Engineer: The target is deoxyribose-phosphate aldolase from the Microgenomates group, possibly one domain of it: MNSINPKVLDFANHSADATEKDIQKLCEAVLQYGFNSAFVNPIHVKLAKSYVQDKAKVGTVISFPLGQDIRDVKIHSIREAIQDGADELDVVPR

The starting binder is a nanobody: EVQLLESGGGLVQPGGSLRLSCAASGRTSSISSEGWFRQAPGKGREFVATIIVIAGITYYGDSVKGRFTISRDNSKNTAYLQMNSLRAEDTAVYYCAAADRIEIYLGRGNANDYWGQGTQVTVSS

Computed backbone of the complex, before any changes:
């Protein structure tokens, strides 16, 4: 079996209604199957990190999906996600 | 494509200082993070430092904290690694790397999409 590159588990755009139980299930799957990362909306970074701790990475998106946040808002979002424990950040370009 | 060109390596005595440069060219607007890795003979590649381009936030490997400083001149698309208080264990080939994604905690993640060819730093008494 080929090595799997670190994979991002994206929530579709409907993931705006993702629950904390959905995040728990996502993180359990990441740990069970040995994926490198769990990708969640910024509001769930801290929760996801609490589940995976040092065993996997937590990823998030910045200015998703439109990339239309002004520069200072993007920077603030980056800082907050890092403080909450994000390991990888995808910044959506304008 | 992005191309990375390192410069500034060389031979230096313990306790000395050296400054590495990494000039980026090509489609540099896609770069979200830039950093330095090193590889000593017979060892795996080790994270040294990262800078997040838009925010200017920096991270360092534990072995270099307090001694090395990463900075970036965004107008020149050039990152710098100032290495002070050099020790024999800092001897390695140093690689500049850049990624389209911000990668905070290092290792061998696939976040680093572009690599320079490396520059030798030798610390010898």
């Amino acid at each position: 079996m080929n090595s799997i590159n670190p994979k991002v588990l994206d929530f579709a755009n409907h993931s705006a209604d993702a629950t904390e139980k959905d995040i728990q299930k996502l993180c359990e799957a990441v740990l069970q199957y040995g994926f490198n990362s769990a990708f969640v909306n910024p509001i769930h970074v801290k929760l996801a990190k609490s589940y995976v701790q040092d065993k996997a990475k937590v990823g998030t998106v910045i200015s998703f999906p439109l990339g239309q946040d002004i520069r200072d808002v993007k920077i603030h979002s980056i800082r907050e996600a890092i403080q909450d424990g994000a390991d990888e950040l995808d910044v959506v370009p304008r | 494509e992005v191309q990375l060109l390192e410069s500034g390596g060389g031979l230096v005595q313990p306790g000395g200082s050296l400054r590495l440069s990494c000039a980026a060219s090509g489609r540099t607007s896609s770069i979200s993070s830039e950093g330095w890795f090193r590889q000593a003979p017979g060892k795996g590649r080790e994270f040294v430092a990262t800078i997040i381009v838009i925010a200017g936030i920096t991270y360092y490997g534990d072995s270099v904290k307090g001694r090395f400083t990463i900075s970036r001149d965004n107008s020149k698309n050039t990152a710098y690694l100032q290495m002070n208080s050099l020790r024999a264990e800092d001897t390695a080939v140093y690689y500049c790397a850049a990624a389209d994604r911000i990668e905070i905690y290092l290792g061998r993640g696939n976040a680093n999409d572009y690599w320079g060819q490396g520059t030798q730093v030798t610390v010898s008494s």

Where do they meet?

Analyst: Numbering each chain sequentially, the binder's CDR2 lies against target helix residues R71, I75, R79 and I82. CDR3 forms backbone hydrogen bonds with target D87 and L89, beside acidic E88 and D90. All structures and binding outcomes here are computed, not measured.

Engineer: Binder I54 touches target R71 and I75, while binder E103 sits near target E88. Do I54L and E103I strengthen or weaken the complex?

Analyst: They strengthen it in the prediction, so this mutant becomes the reference. L54 now also reaches target K74 and I78, and I103 rests against target E88, which gains a salt bridge to binder R108. Removing charge repulsion and broadening the helix contact may both help.

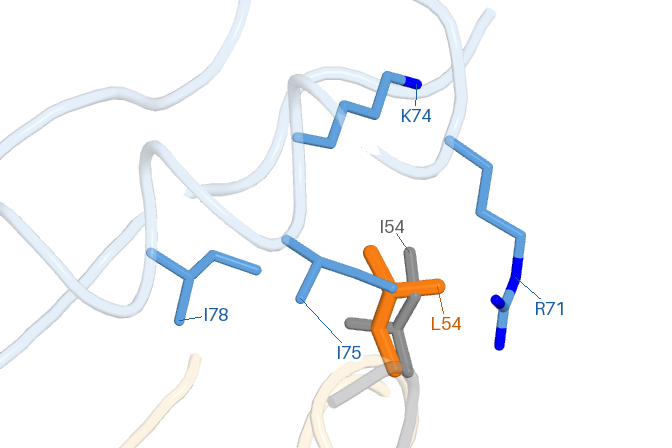
I54L beside target R71, K74, I75 and I78, with the old side chain gray, the new orange and target residues blue. Throughout, dashed lines are the polar contacts of just the one model drawn; the text goes by what most predictions agree on, which may be fewer bonds.

Engineer: What's the effect of Y59V, I102R and R108Y? Y59 grazes target I82, I102 nestles among target I78, L89 and V91, and R108 pairs with target E88.

Analyst: Strongly negative, as predicted. No reliable pose emerges, but placing a charge in that hydrophobic patch is plausibly costly.

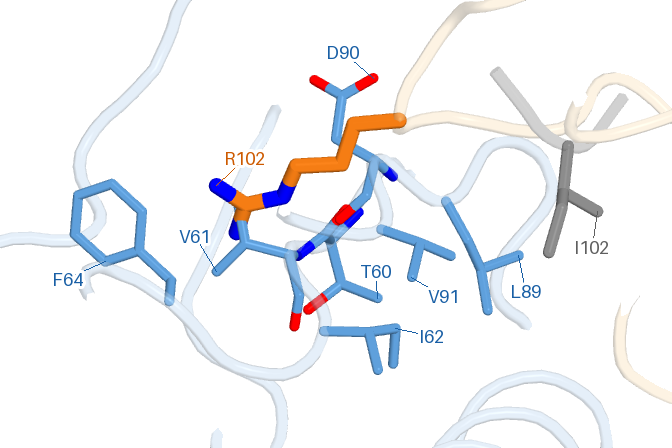
I102R overlaid on the reference pose, near target I62, L89 and V91.

Engineer: Would R101S, I103E, I104P and Y105L beat the reference? On the target, R101 bridges D10, E88 and D90, I103 touches E88, I104 bonds to D87's backbone, and Y105 contacts K57, D87 and E88.

Analyst: Probably not; the mutant is predicted to fall far short. Its placement is uncertain, though losing arginine's charge and, with proline, a backbone hydrogen-bond donor could explain the drop.

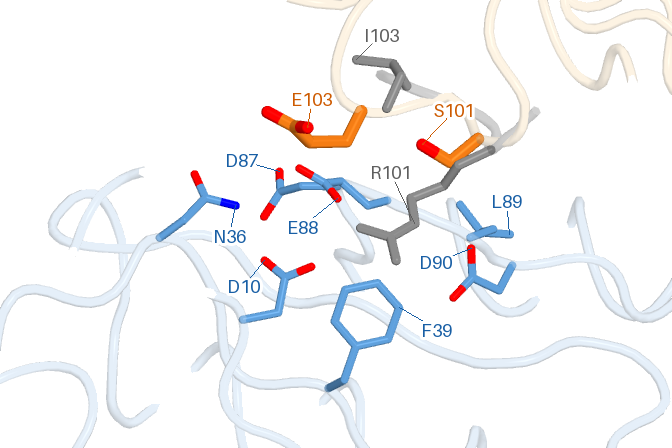
R101S and I103E overlaid on the reference pose, near target D10, E88 and D90.

Engineer: Do R101Y, I103F and I104N tighten or loosen the complex? The first two sites face target E88, and I104 touches target I82, D87 and L89.

Analyst: They loosen it in the model, leaving no dependable pose. Tyrosine presumably cannot replace the salt bridges, and asparagine offers less hydrophobic surface.

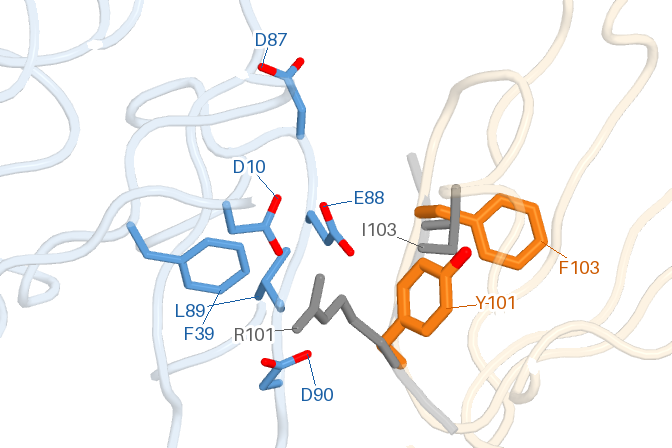
R101Y and I103F near target D10, F39, E88 and D90.

Engineer: What do A55V and I102L do to binding? A55 has a backbone hydrogen bond to target R79, and I102 occupies the hydrophobic patch.

Analyst: The computed effect is strongly negative, with no clear placement. Both edits stay hydrophobic, so shape may matter, but either could be responsible.

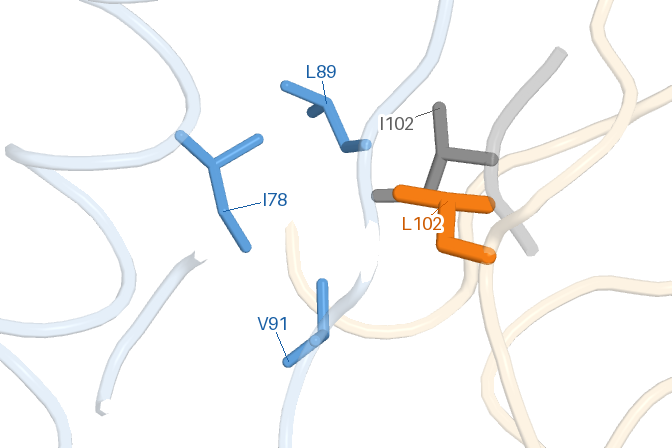
I102L among target I78, L89 and V91.

Engineer: Would a mutant with I57M, I104V and Y105K outdo the reference? On the target, I57 touches R79, I104 meets I82, D87 and L89, and Y105 contacts K57, D87 and E88.

Analyst: Most likely, yes, by prediction, and it becomes the reference. M57 adds target I82. V104 loses target L89 but keeps the backbone bond, and K105 only brushes target D87. Binder L54 also loses target I78, and binder A55 its bond to target R79. Methionine's reach may help, but the contacts don't readily explain the gain.

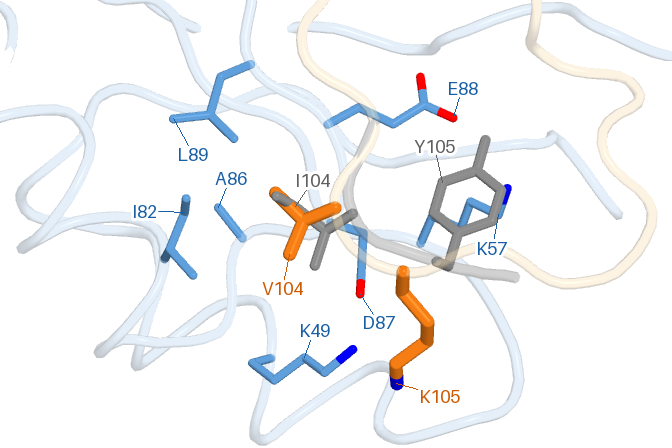
I104V and Y105K near target K57, I82, D87 and E88.

Engineer: Do R101F, I102R, I103K and V104L strengthen or weaken binding? That stretch runs along target D87 to V91.

Analyst: They greatly weaken predicted binding, and the pose is unresolved. The chemistry looks reversed, with a nonpolar ring at the acids and a charge at the hydrophobic patch.

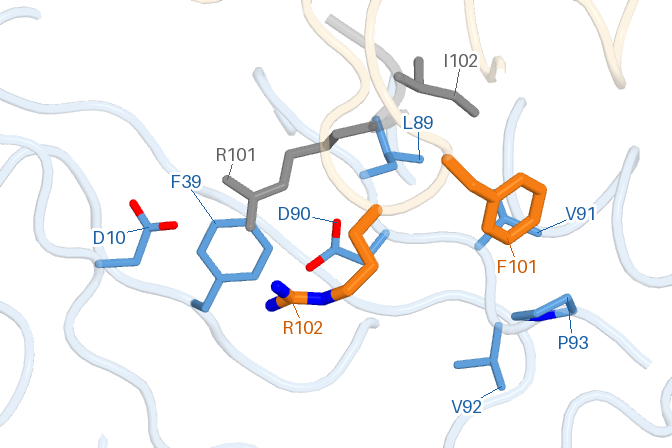
R101F and I102R overlaid on the reference pose, near target D10, L89, D90 and V91.

Engineer: What's the effect of I52L, Y59W, R101H and I103N? I52 and Y59 skim target I82, R101 bridges the acids, and I103 touches target E88.

Analyst: Very negative in the model, without a trustworthy pose. Histidine, shorter and mostly neutral, probably substitutes poorly for arginine, though the other edits may contribute.

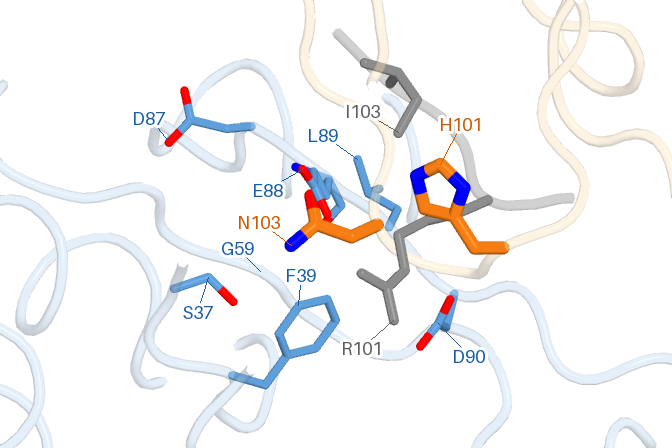
R101H and I103N overlaid on the reference pose, near target F39, E88 and D90.

Engineer: Would L106F, G107E, R108P and A111P beat the reference? A111 grazes target E88, and the others have no consistent contact.

Analyst: Most likely, by a large predicted margin, and all four carry forward. E107 forms a salt bridge with target K57, and P111 meets target V8, while F106 and P108 find no lasting partner. Binder A55 gains target I75, and binder M57 trades target I82 for I78. The new contacts may help, and the prolines may stiffen the loop.

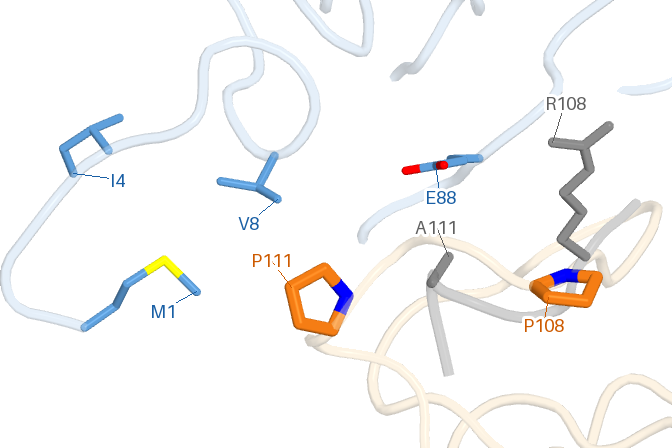
R108P and A111P with target M1, I4, V8 and E88.

Engineer: Do A55S, M57I and V104F strengthen or weaken this complex? On the target, A55 touches I75, M57 covers I78 and R79, and V104 meets I82 and D87.

Analyst: They are predicted to weaken it sharply. With no settled pose, I can only infer that phenylalanine crowds its site or that helix packing suffers.

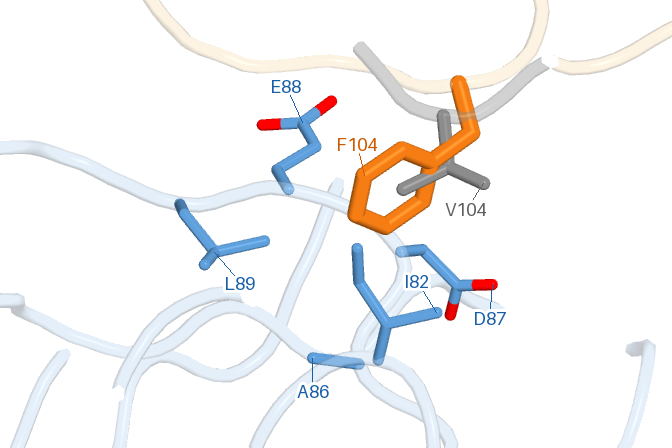
V104F near target I82, A86 and D87.

Engineer: How do Y59F, R101I, I102L and I103K affect binding? The old residues touch the target's I82, acidic cluster, hydrophobic patch and E88, respectively.

Analyst: Very negatively, by prediction. F59, L102 and K103 keep those contacts, but I101 merely touches target D90. The missing salt bridges are the likeliest cause, although CDR2 also loses some helix contacts.

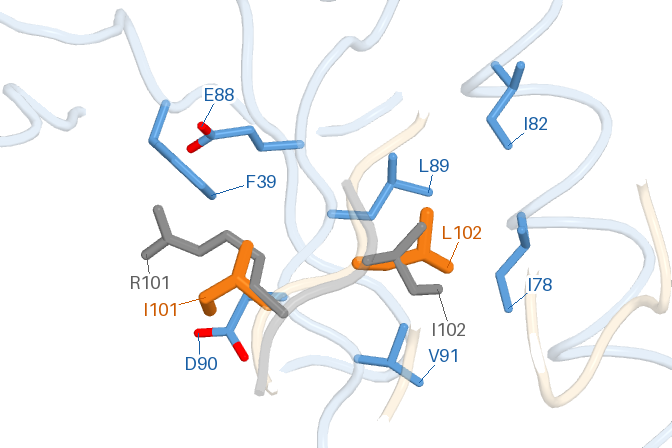
I102L and R101I near target I78, E88, L89, D90 and V91.

Engineer: If built, would a mutant with M57Y, V104S and P111W surpass the reference? M57 lies on target I78 and R79, V104 on target I82 and D87, and P111 on target V8.

Analyst: Probably not; it is expected to trail badly. Y57 touches target I75 and R79, S104 adds hydrogen bonds to the target backbone at A86 and D87, and W111 has no stable contact. Binder K105 also nears the like-charged target K49. The added bonds apparently cannot offset lost packing and possible repulsion.

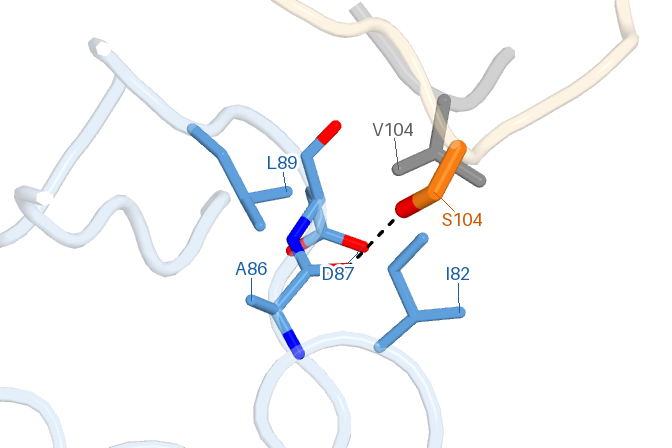
V104S beside target I82, A86, D87 and L89.

Engineer: Is the complex stronger or weaker with M57D, R101P and V104F? These replace contacts with the target's helix, acidic cluster, and I82 and D87.

Analyst: Much weaker, as modelled, with no convincing placement. Proline cannot form the salt bridges, and aspartate probably suits target I78 poorly.

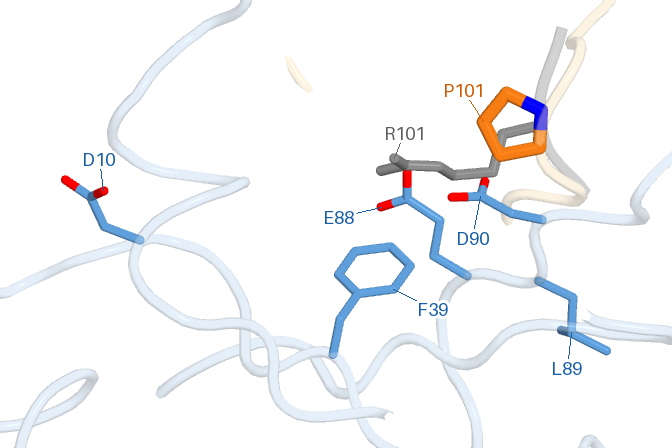
R101P near target D10, F39, E88 and D90.

Engineer: What's the effect of I52V, L54K, R101S and P111I? On the target, I52 brushes I78 and I82, L54 contacts R71 and I75, R101 holds the acids, and P111 touches V8.

Analyst: Strongly negative in the prediction, and the binder shifts. S101 hydrogen-bonds to target E88, K54 and I111 make only glancing contacts, and V52 makes no steady one. Lost charge pairing and a lysine near target R71 may both hurt.

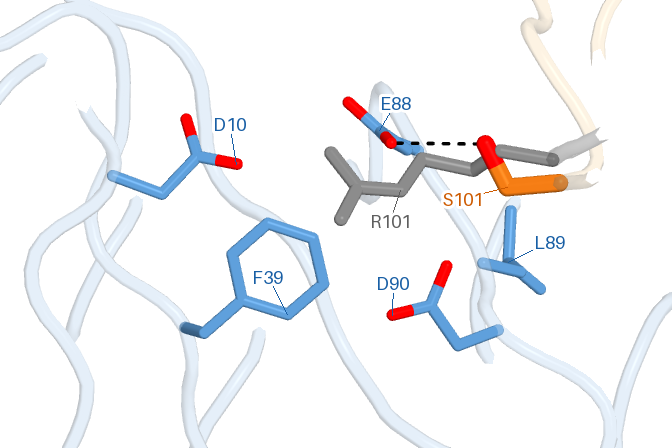
R101S near target D10, E88 and D90.

Engineer: Would R101H, I102R, V104N and P111Y beat the reference? The old residues meet the target's acids, hydrophobic patch, D87 backbone and V8, respectively.

Analyst: Probably not; predicted binding falls far short. In a shifted pose, R102 takes over the acids and H101 bonds to target V91's backbone. N104 touches target E88, which Y111 only skims. Recovering the salt bridges seems insufficient without the hydrophobic packing and original backbone pairing.

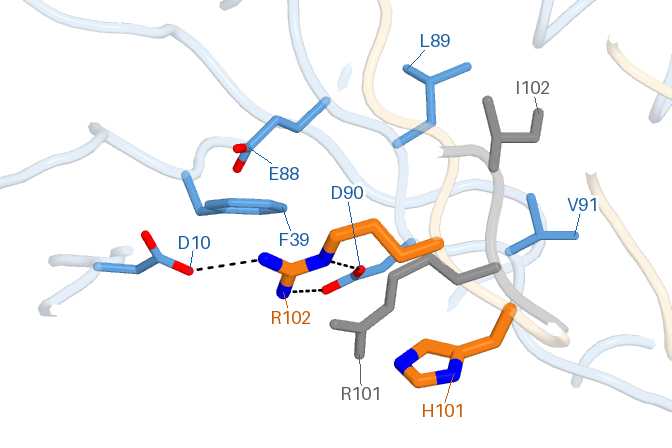
I102R and R101H near target D10, E88, D90 and V91, with the reference overlaid on the new pose.

Engineer: Do I52R, R101Q, I102V and P111E strengthen or weaken the complex? I52 grazes the target helix, and the others contact the target's acids, hydrophobic patch and V8.

Analyst: They weaken it greatly in the model, and the pose is uncertain. Glutamine lacks arginine's charge, and the new charges probably face nonpolar surfaces.

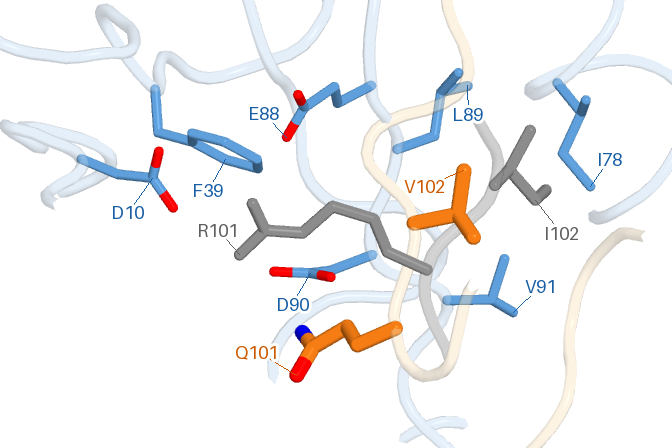
I102V and R101Q overlaid on the reference pose, near target D10, I78, E88, D90 and V91.

Engineer: Which design comes out best overall?

Analyst: The one carrying I54L, I57M, E103I, I104V, Y105K, L106F, G107E, R108P and A111P. It has a confidently modelled interface and far better predicted binding than the start: EVQLLESGGGLVQPGGSLRLSCAASGRTSSISSEGWFRQAPGKGREFVATIIVLAGMTYYGDSVKGRFTISRDNSKNTAYLQMNSLRAEDTAVYYCAAADRIIVKFEPGNPNDYWGQGTQVTVSS

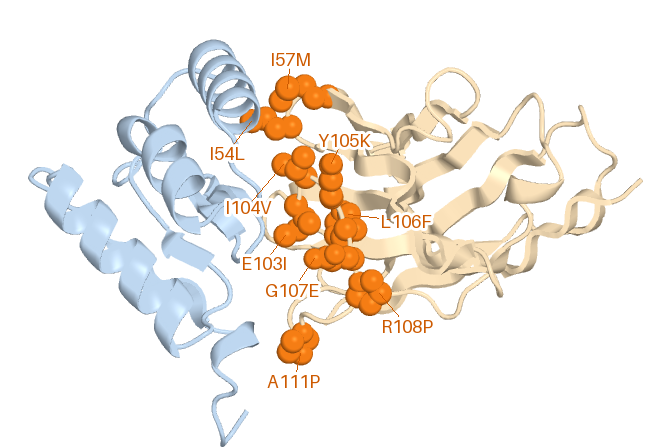
The final complex, with the target pale blue, the binder pale orange and side chains changed from the start as orange spheres.

Engineer: What does this target want from a binder?

Analyst: The predictions favor arginine at binder 101 for target D10, E88 and D90, and isoleucine at 102 for target I78, L89 and V91. They favor uncharged isoleucine at 103 and valine or isoleucine at 104, with 102 and 104 pairing to the target backbone. Around that core, hydrophobic binder L54, A55, M57 and Y59 cover the helix, E107 pairs with target K57, and P111 rests on target V8.

No edit is isolated, so these preferences are inferences. Still, every mutant replacing R101 or I102 is predicted to bind less well, even with a similar side chain. The predictions also argue against charges facing hydrophobic surfaces, and against proline, polar or bulky residues at binder 104.